User: The target is a predicted metal-binding protein from Bacillota.

Target sequence: MDENQEKIIEELKDLAIENEASNVALIKIDDIRFSSEFRDICETKTCGAYGTNWMCPPYIGDIHKLMLKAQSFKDGLIIQTIDHLEDSFDIQGMLNAGKTINNLARKLKNSHIIKKLGEIMVLGSGACGYCKKCSVLNNASCPFPNMAVSSIEAYGIDASSLAKAGNLNYINGQNTVTYYSLILFNQRK

Starting minibinder: QPGKNYRLVAKRLIEKYGDDPIALREALKILSKLEGVLEEVFPEPMTDEELDRFAERLVEVYKNQ

Structure prediction before any mutation:
Amino acid sequence: MDENQEKIIEELKDLAIENEASNVALIKIDDIRFSSEFRDICETKTCGAYGTNWMCPPYIGDIHKLMLKAQSFKDGLIIQTIDHLEDSFDIQGMLNAGKTINNLARKLKNSHIIKKLGEIMVLGSGACGYCKKCSVLNNASCPFPNMAVSSIEAYGIDASSLAKAGNLNYINGQNTVTYYSLILFNQRK
Amino acid sequence: QPGKNYRLVAKRLIEKYGDDPIALREALKILSKLEGVLEEVFPEPMTDEELDRFAERLVEVYKNQ
């Protein structure tokens, strides 16, 4: 990694931490696990997100093509958020934590800093969630493409392998929830 | 087997709220947003009491939205 790109990455890490990331880690994409099993789970009809937004199945496209696209990048920056729940039944806290990581992903995706990395892809957790009702339900293109975020799992990436690759804890204590964003990019030599 | 607790909660929702298709549908939508976190929050298989309580809480969250 050249000296200028190293500074850009450190500035991006600082921005993530300033915006409530708990941990950040630089990884190689070769160190994480991909599996098409995550698409099979979503297509079981118990997934309430299927068919509800442009960034989820079926509209996001074929899982194998998405996995190949993600694997075209060599490097990743993991962003981890850890949020405390009132108790194990604090469902609103769990939902709020999921919104927090995707809003952080949007901030990073639209930062002036990230534009200096060249080609990138920013992934979050769960459904896009930017609009109350996605324009796909009206057969209309996304009016906010710069805010659209698909999930790590939609690209066939195993979130637990991210924690391992980044030397991060997958489980972070009693009454906590952990979410991930991942920035895919390529280091310059 | 990803989502073991997820599947148990979904089954319990069907058992408890099968006669209320709107509540069932909306609770399943909320549950789908939690797929990745249930195994983190409940590292062991959930007990019957925990499943009942969680299913009831899902419906409460829907009704409060």
């Amino acid at each position: 990694m050249d000296e200028n790109q190293e500074k850009i990455i450190e500035e991006l890490k600082d921005l993530a931490i300033e915006n409530e990331a708990s941990n950040v880690a630089l990884i190689k994409i070769d160190d994480i696990r991909f599996s098409s099993e995550f698409r099979d789970i979503c297509e079981t009809k118990t997934c309430g997100a299927y068919g509800t937004n442009w960034m989820c199945p079926p509209y996001i496209g074929d899982i194998h093509k998405l996995m190949l696209k993600a694997q075209s990048f060599k490097d990743g920056l993991i962003i981890q958020t850890i949020d405390h729940l009132e108790d194990s039944f604090d469902i609103q806290g769990m939902l709020n934590a999921g919104k927090t990581i995707n809003n952080l992903a949007r901030k990073l995706k639209n930062s002036h800093i990230i534009k200096k990395l060249g080609e990138i892809m920013v992934l979050g957790s769960g459904a896009c969630g930017y609009c109350k009702k996605c324009s796909v339900l009206n057969n209309a293109s996304c009016p906010f493409p710069n805010m659209a975020v698909s999930s790590i799992e939609a690209y066939g990436i195993d979130a637990s392998s991210l924690a391992k690759a980044g030397n991060l804890n997958y489980i972070n204590g009693q009454n906590t929830v952990t979410y991930y964003s991942l920035i895919l990019f390529n280091q310059r030599k | 087997q990803p989502g073991k607790n997820y599947r148990l909660v979904a089954k319990r929702l069907i058992e408890k709220y099968g006669d209320d298709p709107i509540a069932l549908r909306e609770a399943l939508k909320i549950l789908s947003k939690l797929e990745g976190v249930l195994e983190e929050v409940f590292p062991e298989p959930m007990t019957d009491e925990e499943l009942d309580r969680f299913a009831e809480r899902l419906v409460e969250v829907y009704k409060n939205q």

Model: Every structure and binding outcome here comes from prediction, and none is measured.

User: The first step makes Gly3Tyr and Glu35Arg in the binder. What changes?

Model: Gly3, in the opening loop, has no lasting contact, and Glu35 in helix 2 only grazes the target's Ile41. The pair is computed to be favorable and becomes the running best. Tyr3 lies against the target's Phe38 and Ile41 and hydrogen-bonds to its Glu153, while Arg35 stays peripheral. A ring covering hydrophobic surface plausibly helps, though neither substitution is tested alone.

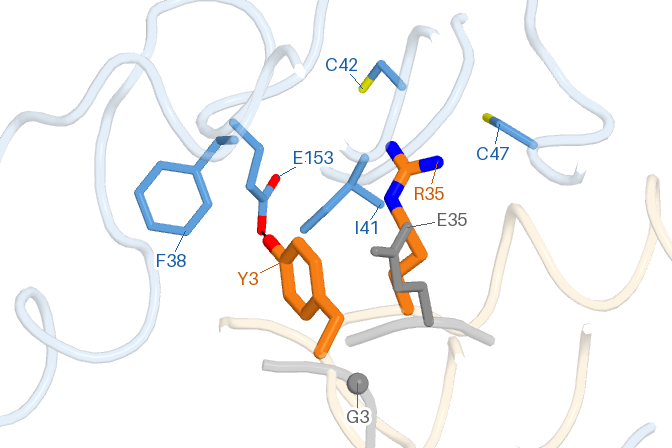
Gly3Tyr and Glu35Arg, old side chains gray and new ones orange, with target Phe38, Ile41, Cys42, Cys47 and Glu153 in blue. The close-ups each come from a single predicted structure, whose polar contacts are dashed; the text counts only contacts that most of the models share.

User: What about Glu40Gln with Val41Ile, both in helix 2?

Model: Glu40 rests on target Val177 and Thr178, hydrogen-bonding to the threonine's backbone and side chain. The binder's Val41 touches target Ser88 and Met94. This step is predicted to be neutral, so it is not kept. Gln40 retains only the backbone bond but reaches target Tyr170 and Ile171, and the new isoleucine adds target Val177. Gains and losses may cancel.

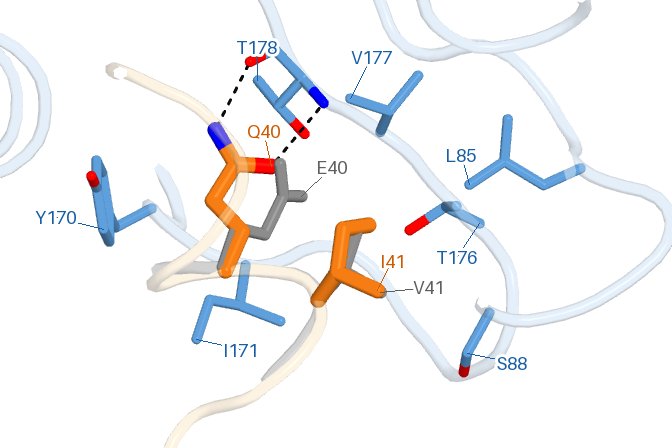
Glu40Gln and Val41Ile near target Ser88, Tyr170, Ile171, Val177 and Thr178.

User: And Glu40Gln with Glu56Arg?

Model: Glu40 holds target Thr178 as before, while Glu56 in helix 3 has no steady partner. The prediction is again neutral. Gln40 repeats its shift, and Arg56 finds no partner either, which probably explains why reversing that charge matters little.

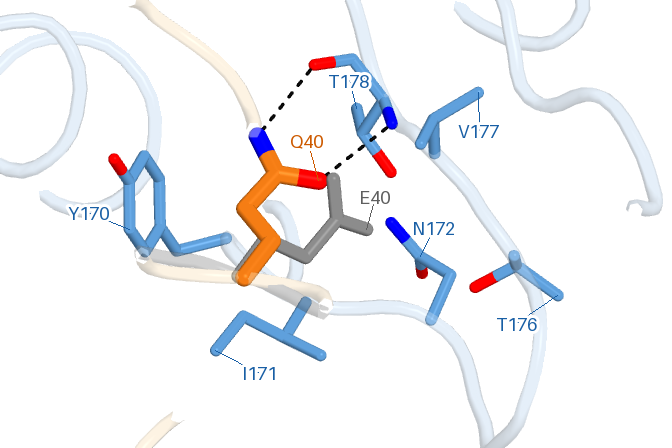
Glu40Gln beside target Tyr170, Ile171 and Thr178.

User: Suppose Val37Ala accompanies Glu40Gln.

Model: Val37, in helix 2, sits against Val177 and Tyr179 of the target's strand, beside Glu40's partner Thr178. No real change is computed. Ala37 touches target Met94 instead, and Gln40 keeps the backbone bond, so a smaller side chain seems acceptable at 37.

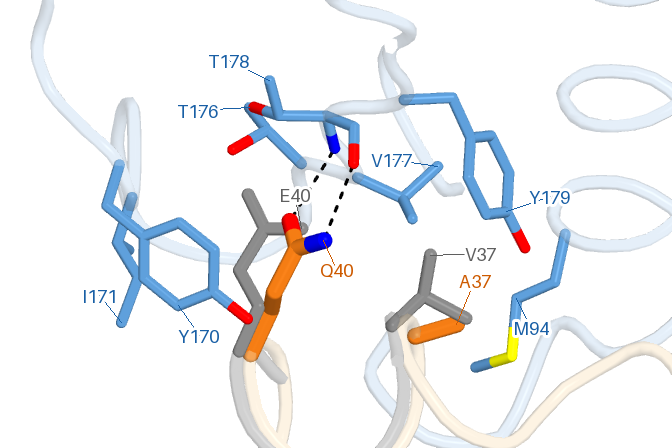
Val37Ala and Glu40Gln with target Met94, Val177, Thr178 and Tyr179.

User: How do Ser32Leu and Leu34Val fare?

Model: In helix 2, Ser32 meets target Gly48, and Leu34 lies on target Ile91, Met94 and Leu95. Together they are predicted to be deleterious. Val34 no longer reaches Ile91, Leu32 moves onto target Cys47 and Ala49, and binder Tyr6 loses its hydrogen bond to target Thr46. Thinner hydrophobic packing or crowding of the target's loop could be responsible.

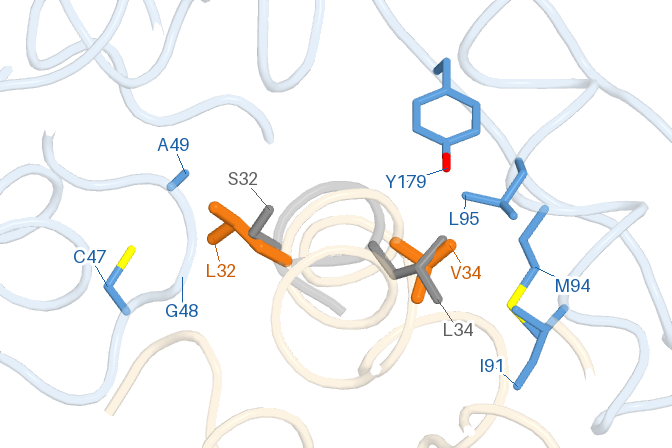
Ser32Leu and Leu34Val with target Cys47, Gly48, Ala49, Ile91, Met94 and Leu95.

User: What do Arg35Lys and Phe42Leu do?

Model: Arg35 brushes target Ile41, Cys42 and Cys47, and Phe42, in the loop after helix 2, contacts target Ser88 and Phe89. Their predicted effect is neutral. Lys35 forms a salt bridge with target Glu153, perhaps offsetting Leu42's loss of Phe89.

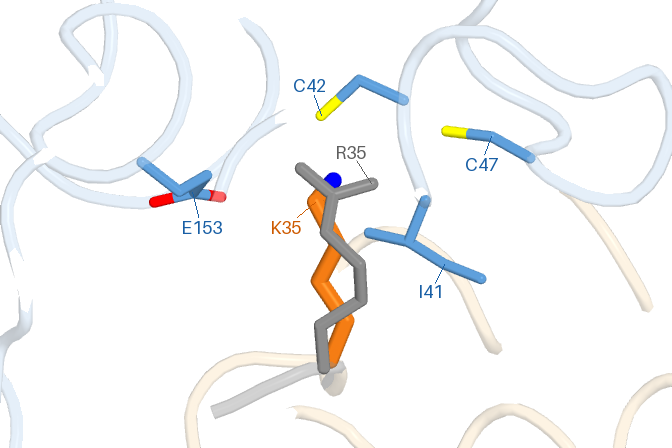
Arg35Lys near target Ile41, Cys42, Cys47 and Glu153.

User: What if two charges are reversed, Glu40Arg and Arg53Glu?

Model: Glu40 bonds to target Thr178, and Arg53 in helix 3 leans on target Phe89. The step is computed to make little difference. Arg40 keeps the Thr178 backbone bond and adds a hydrogen bond to target Tyr170, while Glu53 still meets Phe89. Neither position appears to demand a particular charge.

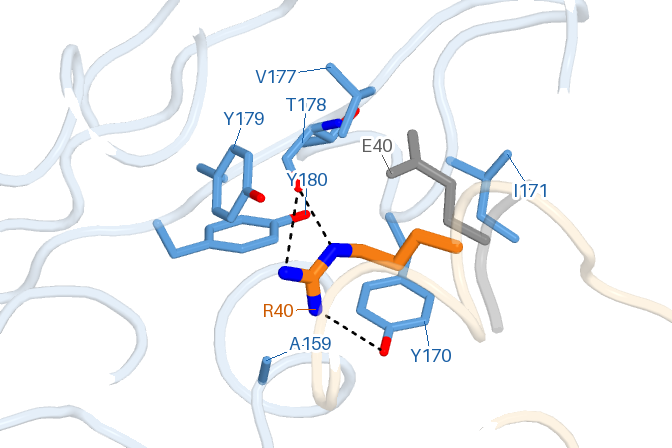
Glu40Arg with target Tyr170, Ile171, Thr178 and Tyr180.

User: Next, Glu50Phe and Arg57Gln in helix 3?

Model: Glu50 touches target Phe89, and Arg57 touches target Ile91. This combination is predicted to be neutral. Gln57 keeps its partner, and Phe50 covers target Ser88 and Phe89, but binder Phe42 loses both. One ring seems simply to replace another.

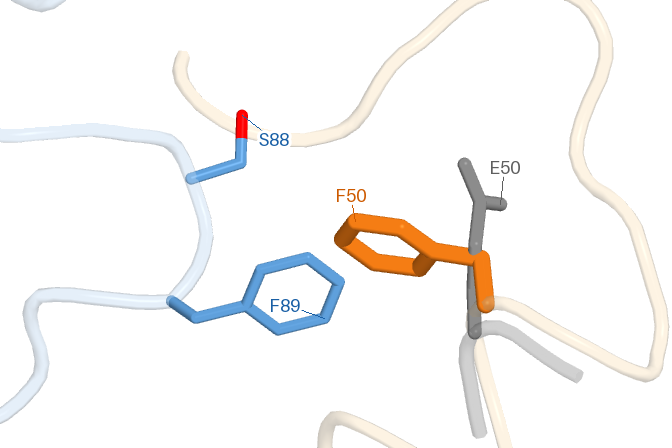
Glu50Phe against target Ser88 and Phe89.

User: And Ser32Ala with Glu40Gln?

Model: Ser32 adjoins target Gly48, and Glu40 grips target Thr178. The computed outcome is essentially unchanged. Ala32 still meets Gly48 and Gln40 keeps the backbone bond, suggesting that the serine hydroxyl is dispensable.

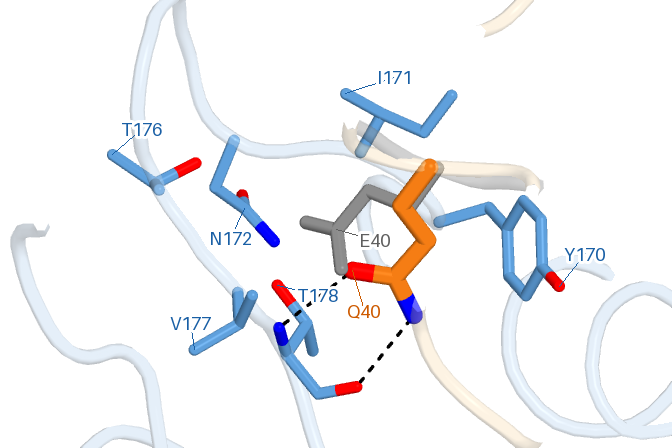
Glu40Gln near target Tyr170, Ile171 and Thr178.

User: How about Lys33Asp with Val41Ile?

Model: Lys33, in helix 2, lies on target Leu95, and binder Val41 on target Ser88 and Met94. The step is predicted to be beneficial and gives a new running best. Asp33 hydrogen-bonds to the backbone of target Ala127, and the isoleucine extends to target Leu85. A short carboxylate suits a backbone amide, and an extra carbon can fill hydrophobic space. Val41Ile brought no predicted gain alongside Glu40Gln, which points toward Asp33 without isolating it.

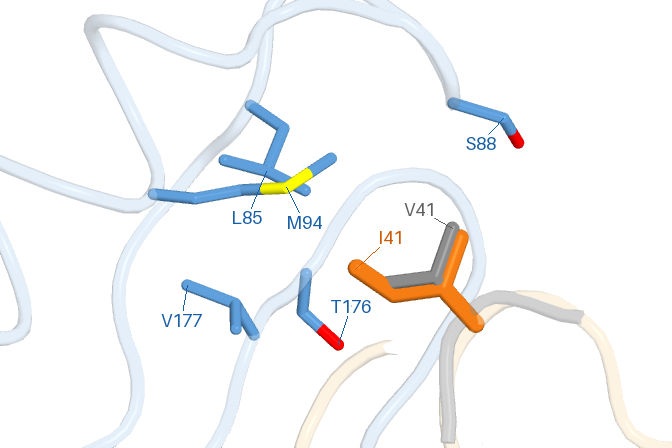
Val41Ile among target Leu85, Ser88 and Met94.

User: On that design, what do Asp48Glu and Leu58Ala do?

Model: Both are in helix 3, where Asp48 has no steady partner and Leu58 rests on target Ile91. The result is predicted to be neutral. Glu48 remains unengaged and Ala58 hardly reaches Ile91, perhaps tolerably because binder Phe54, Arg57 and Val61 also cover that residue.

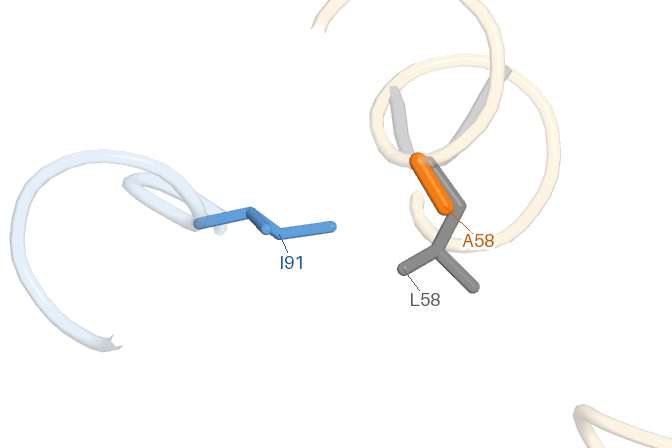
Leu58Ala beside target Ile91.

User: What happens with Val37Arg and Phe54Val?

Model: Val37 contacts target Val177 and Tyr179, while Phe54 in helix 3 spans target Phe89, Ile91 and Met94. The pair is computed to be unfavorable. Arg37 adds a backbone bond to target Thr178, but Val54 retains only Phe89, and binder Tyr3 and Asp33 lose their hydrogen bonds. Removing the ring or putting a long, charged chain on hydrophobic surface could each be costly.

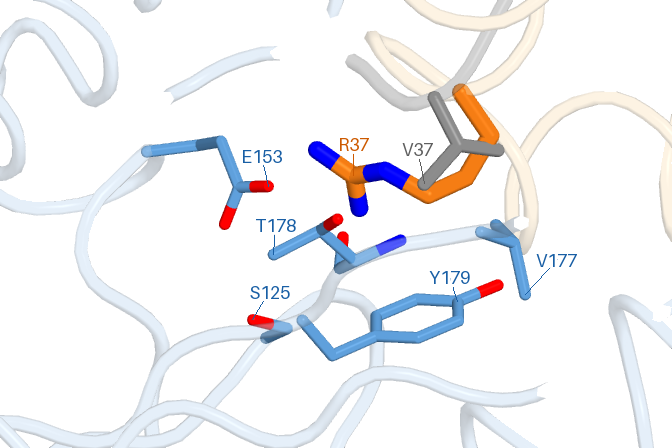
Val37Arg near target Val177, Thr178 and Tyr179.

User: And Glu39Ala with Glu50Tyr?

Model: Glu39 in helix 2 skims target Tyr170, and Glu50 meets target Phe89. The prediction is deleterious. Ala39 has no steady contact, while Tyr50 touches Phe89 and hydrogen-bonds to target Ser88. Those local gains don't explain the result, though binder Tyr3 loses its bond to target Glu153.

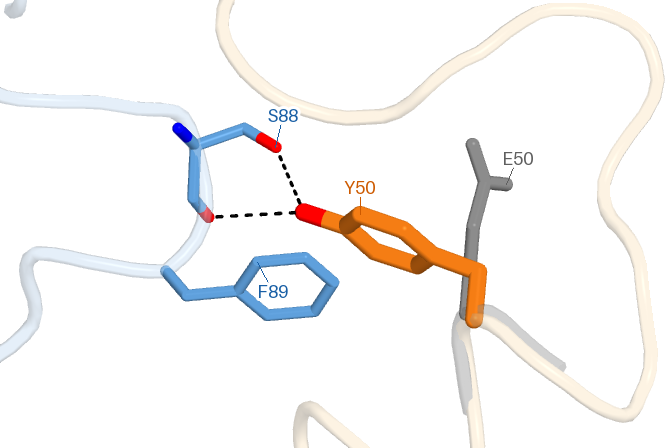
Glu50Tyr against target Ser88 and Phe89.

User: What of Tyr6Ala and Val37Pro?

Model: Tyr6 in helix 1 lies on target Ile41, and Val37 on target Val177 and Tyr179. This step is computed to be strongly unfavorable. The binder has no reliably predicted placement, so its contacts cannot be read. Proline may disrupt helix 2, and alanine removes an aromatic contact, but their effects cannot be separated.

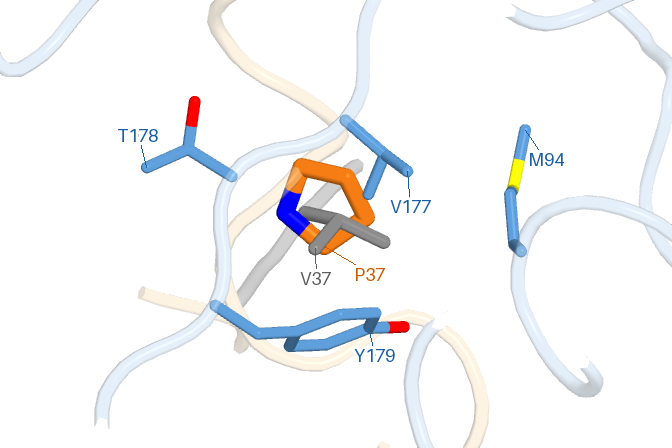
Val37Pro with target Met94, Val177, Thr178 and Tyr179.

User: Suppose Glu39Ala is paired with Arg53Asn.

Model: Glu39 lightly touches target Tyr170, while Arg53 contacts target Phe89 and, in this running best, forms a salt bridge with target Asp87. A neutral effect is predicted. Asn53 keeps Phe89 without the bridge, which thus seems optional, although binder Arg35 gains one with target Glu153. Ala39 still skims Tyr170, and its tolerance here makes Tyr50 the likelier cause of the earlier decline.

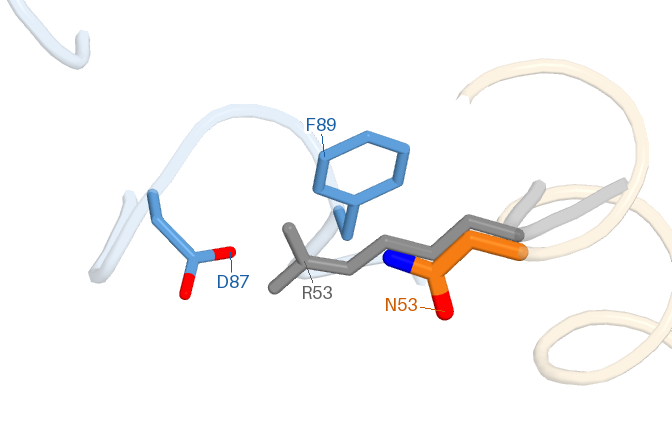
Arg53Asn near target Asp87 and Phe89.

User: How does Val37Trp with Glu40Gln turn out?

Model: Val37 sits on target Val177 and Tyr179, and Glu40 contacts target Tyr170, Val177 and Thr178. They are predicted to be strongly deleterious. Trp37 adds target Met94, Ala97 and a hydrogen bond to Tyr179, yet binder Tyr3 and Arg53 lose their polar links. Gln40 keeps its backbone bond and was tolerated in other pairings, so the bulky tryptophan probably forces a poorer fit.

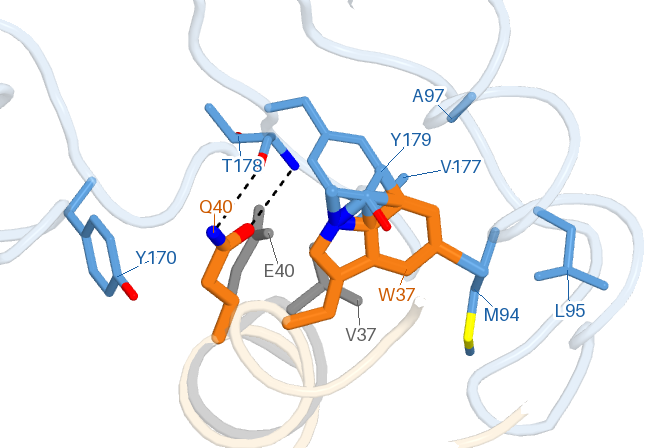
Val37Trp and Glu40Gln with target Met94, Ala97, Tyr170, Val177, Thr178 and Tyr179.

User: And Glu39Asp with Phe42Asp?

Model: Glu39 grazes target Tyr170, and Phe42 touches target Ser88 and Phe89. Little change is computed. Asp39 loses contact and Asp42 scarcely reaches Ser88, suggesting that both positions are peripheral.

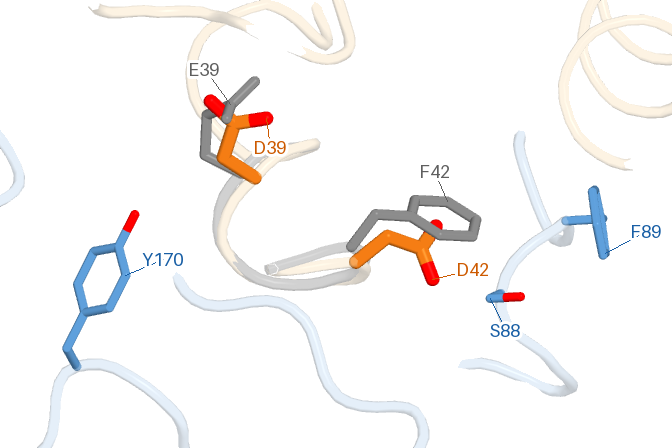
Glu39Asp and Phe42Asp near target Ser88, Phe89 and Tyr170.

User: Which design comes out best overall?

Model: The one carrying Gly3Tyr, Lys33Asp, Glu35Arg and Val41Ile. It is predicted to improve on the start, with a confidently modelled interface.

Final sequence: QPYKNYRLVAKRLIEKYGDDPIALREALKILSDLRGVLEEIFPEPMTDEELDRFAERLVEVYKNQ

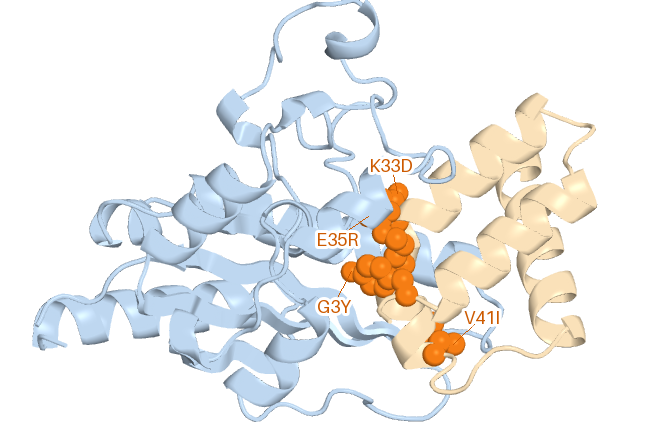
The final complex, with the target pale blue, the binder pale orange and side chains that differ from the start as orange spheres.

User: What does this target want from a binder?

Model: The predictions favor hydrophobic cover for the target's Leu85, Phe89, Ile91, Met94 and Leu95, supplied by binder Leu34, Ile41 and Phe54 among others. They also favor binder Tyr3 and Tyr6 over target Ile41, with Tyr3 bonding to target Glu153, and binder Asp33 at the backbone of target Ala127. Against the target's strand, binder position 37 suits a small residue, valine or alanine, while 40 accepts glutamate, glutamine or arginine, each bonding to the Thr178 backbone. Binder positions 39, 42, 48, 53 and 56 to 58 look tolerant.

The predictions disfavor steps that put tryptophan, proline or arginine at binder position 37, leucine at 32 or tyrosine at 50, or that shrink Tyr6, Leu34 or Phe54. All these substitutions come in pairs, so individual blame remains an inference.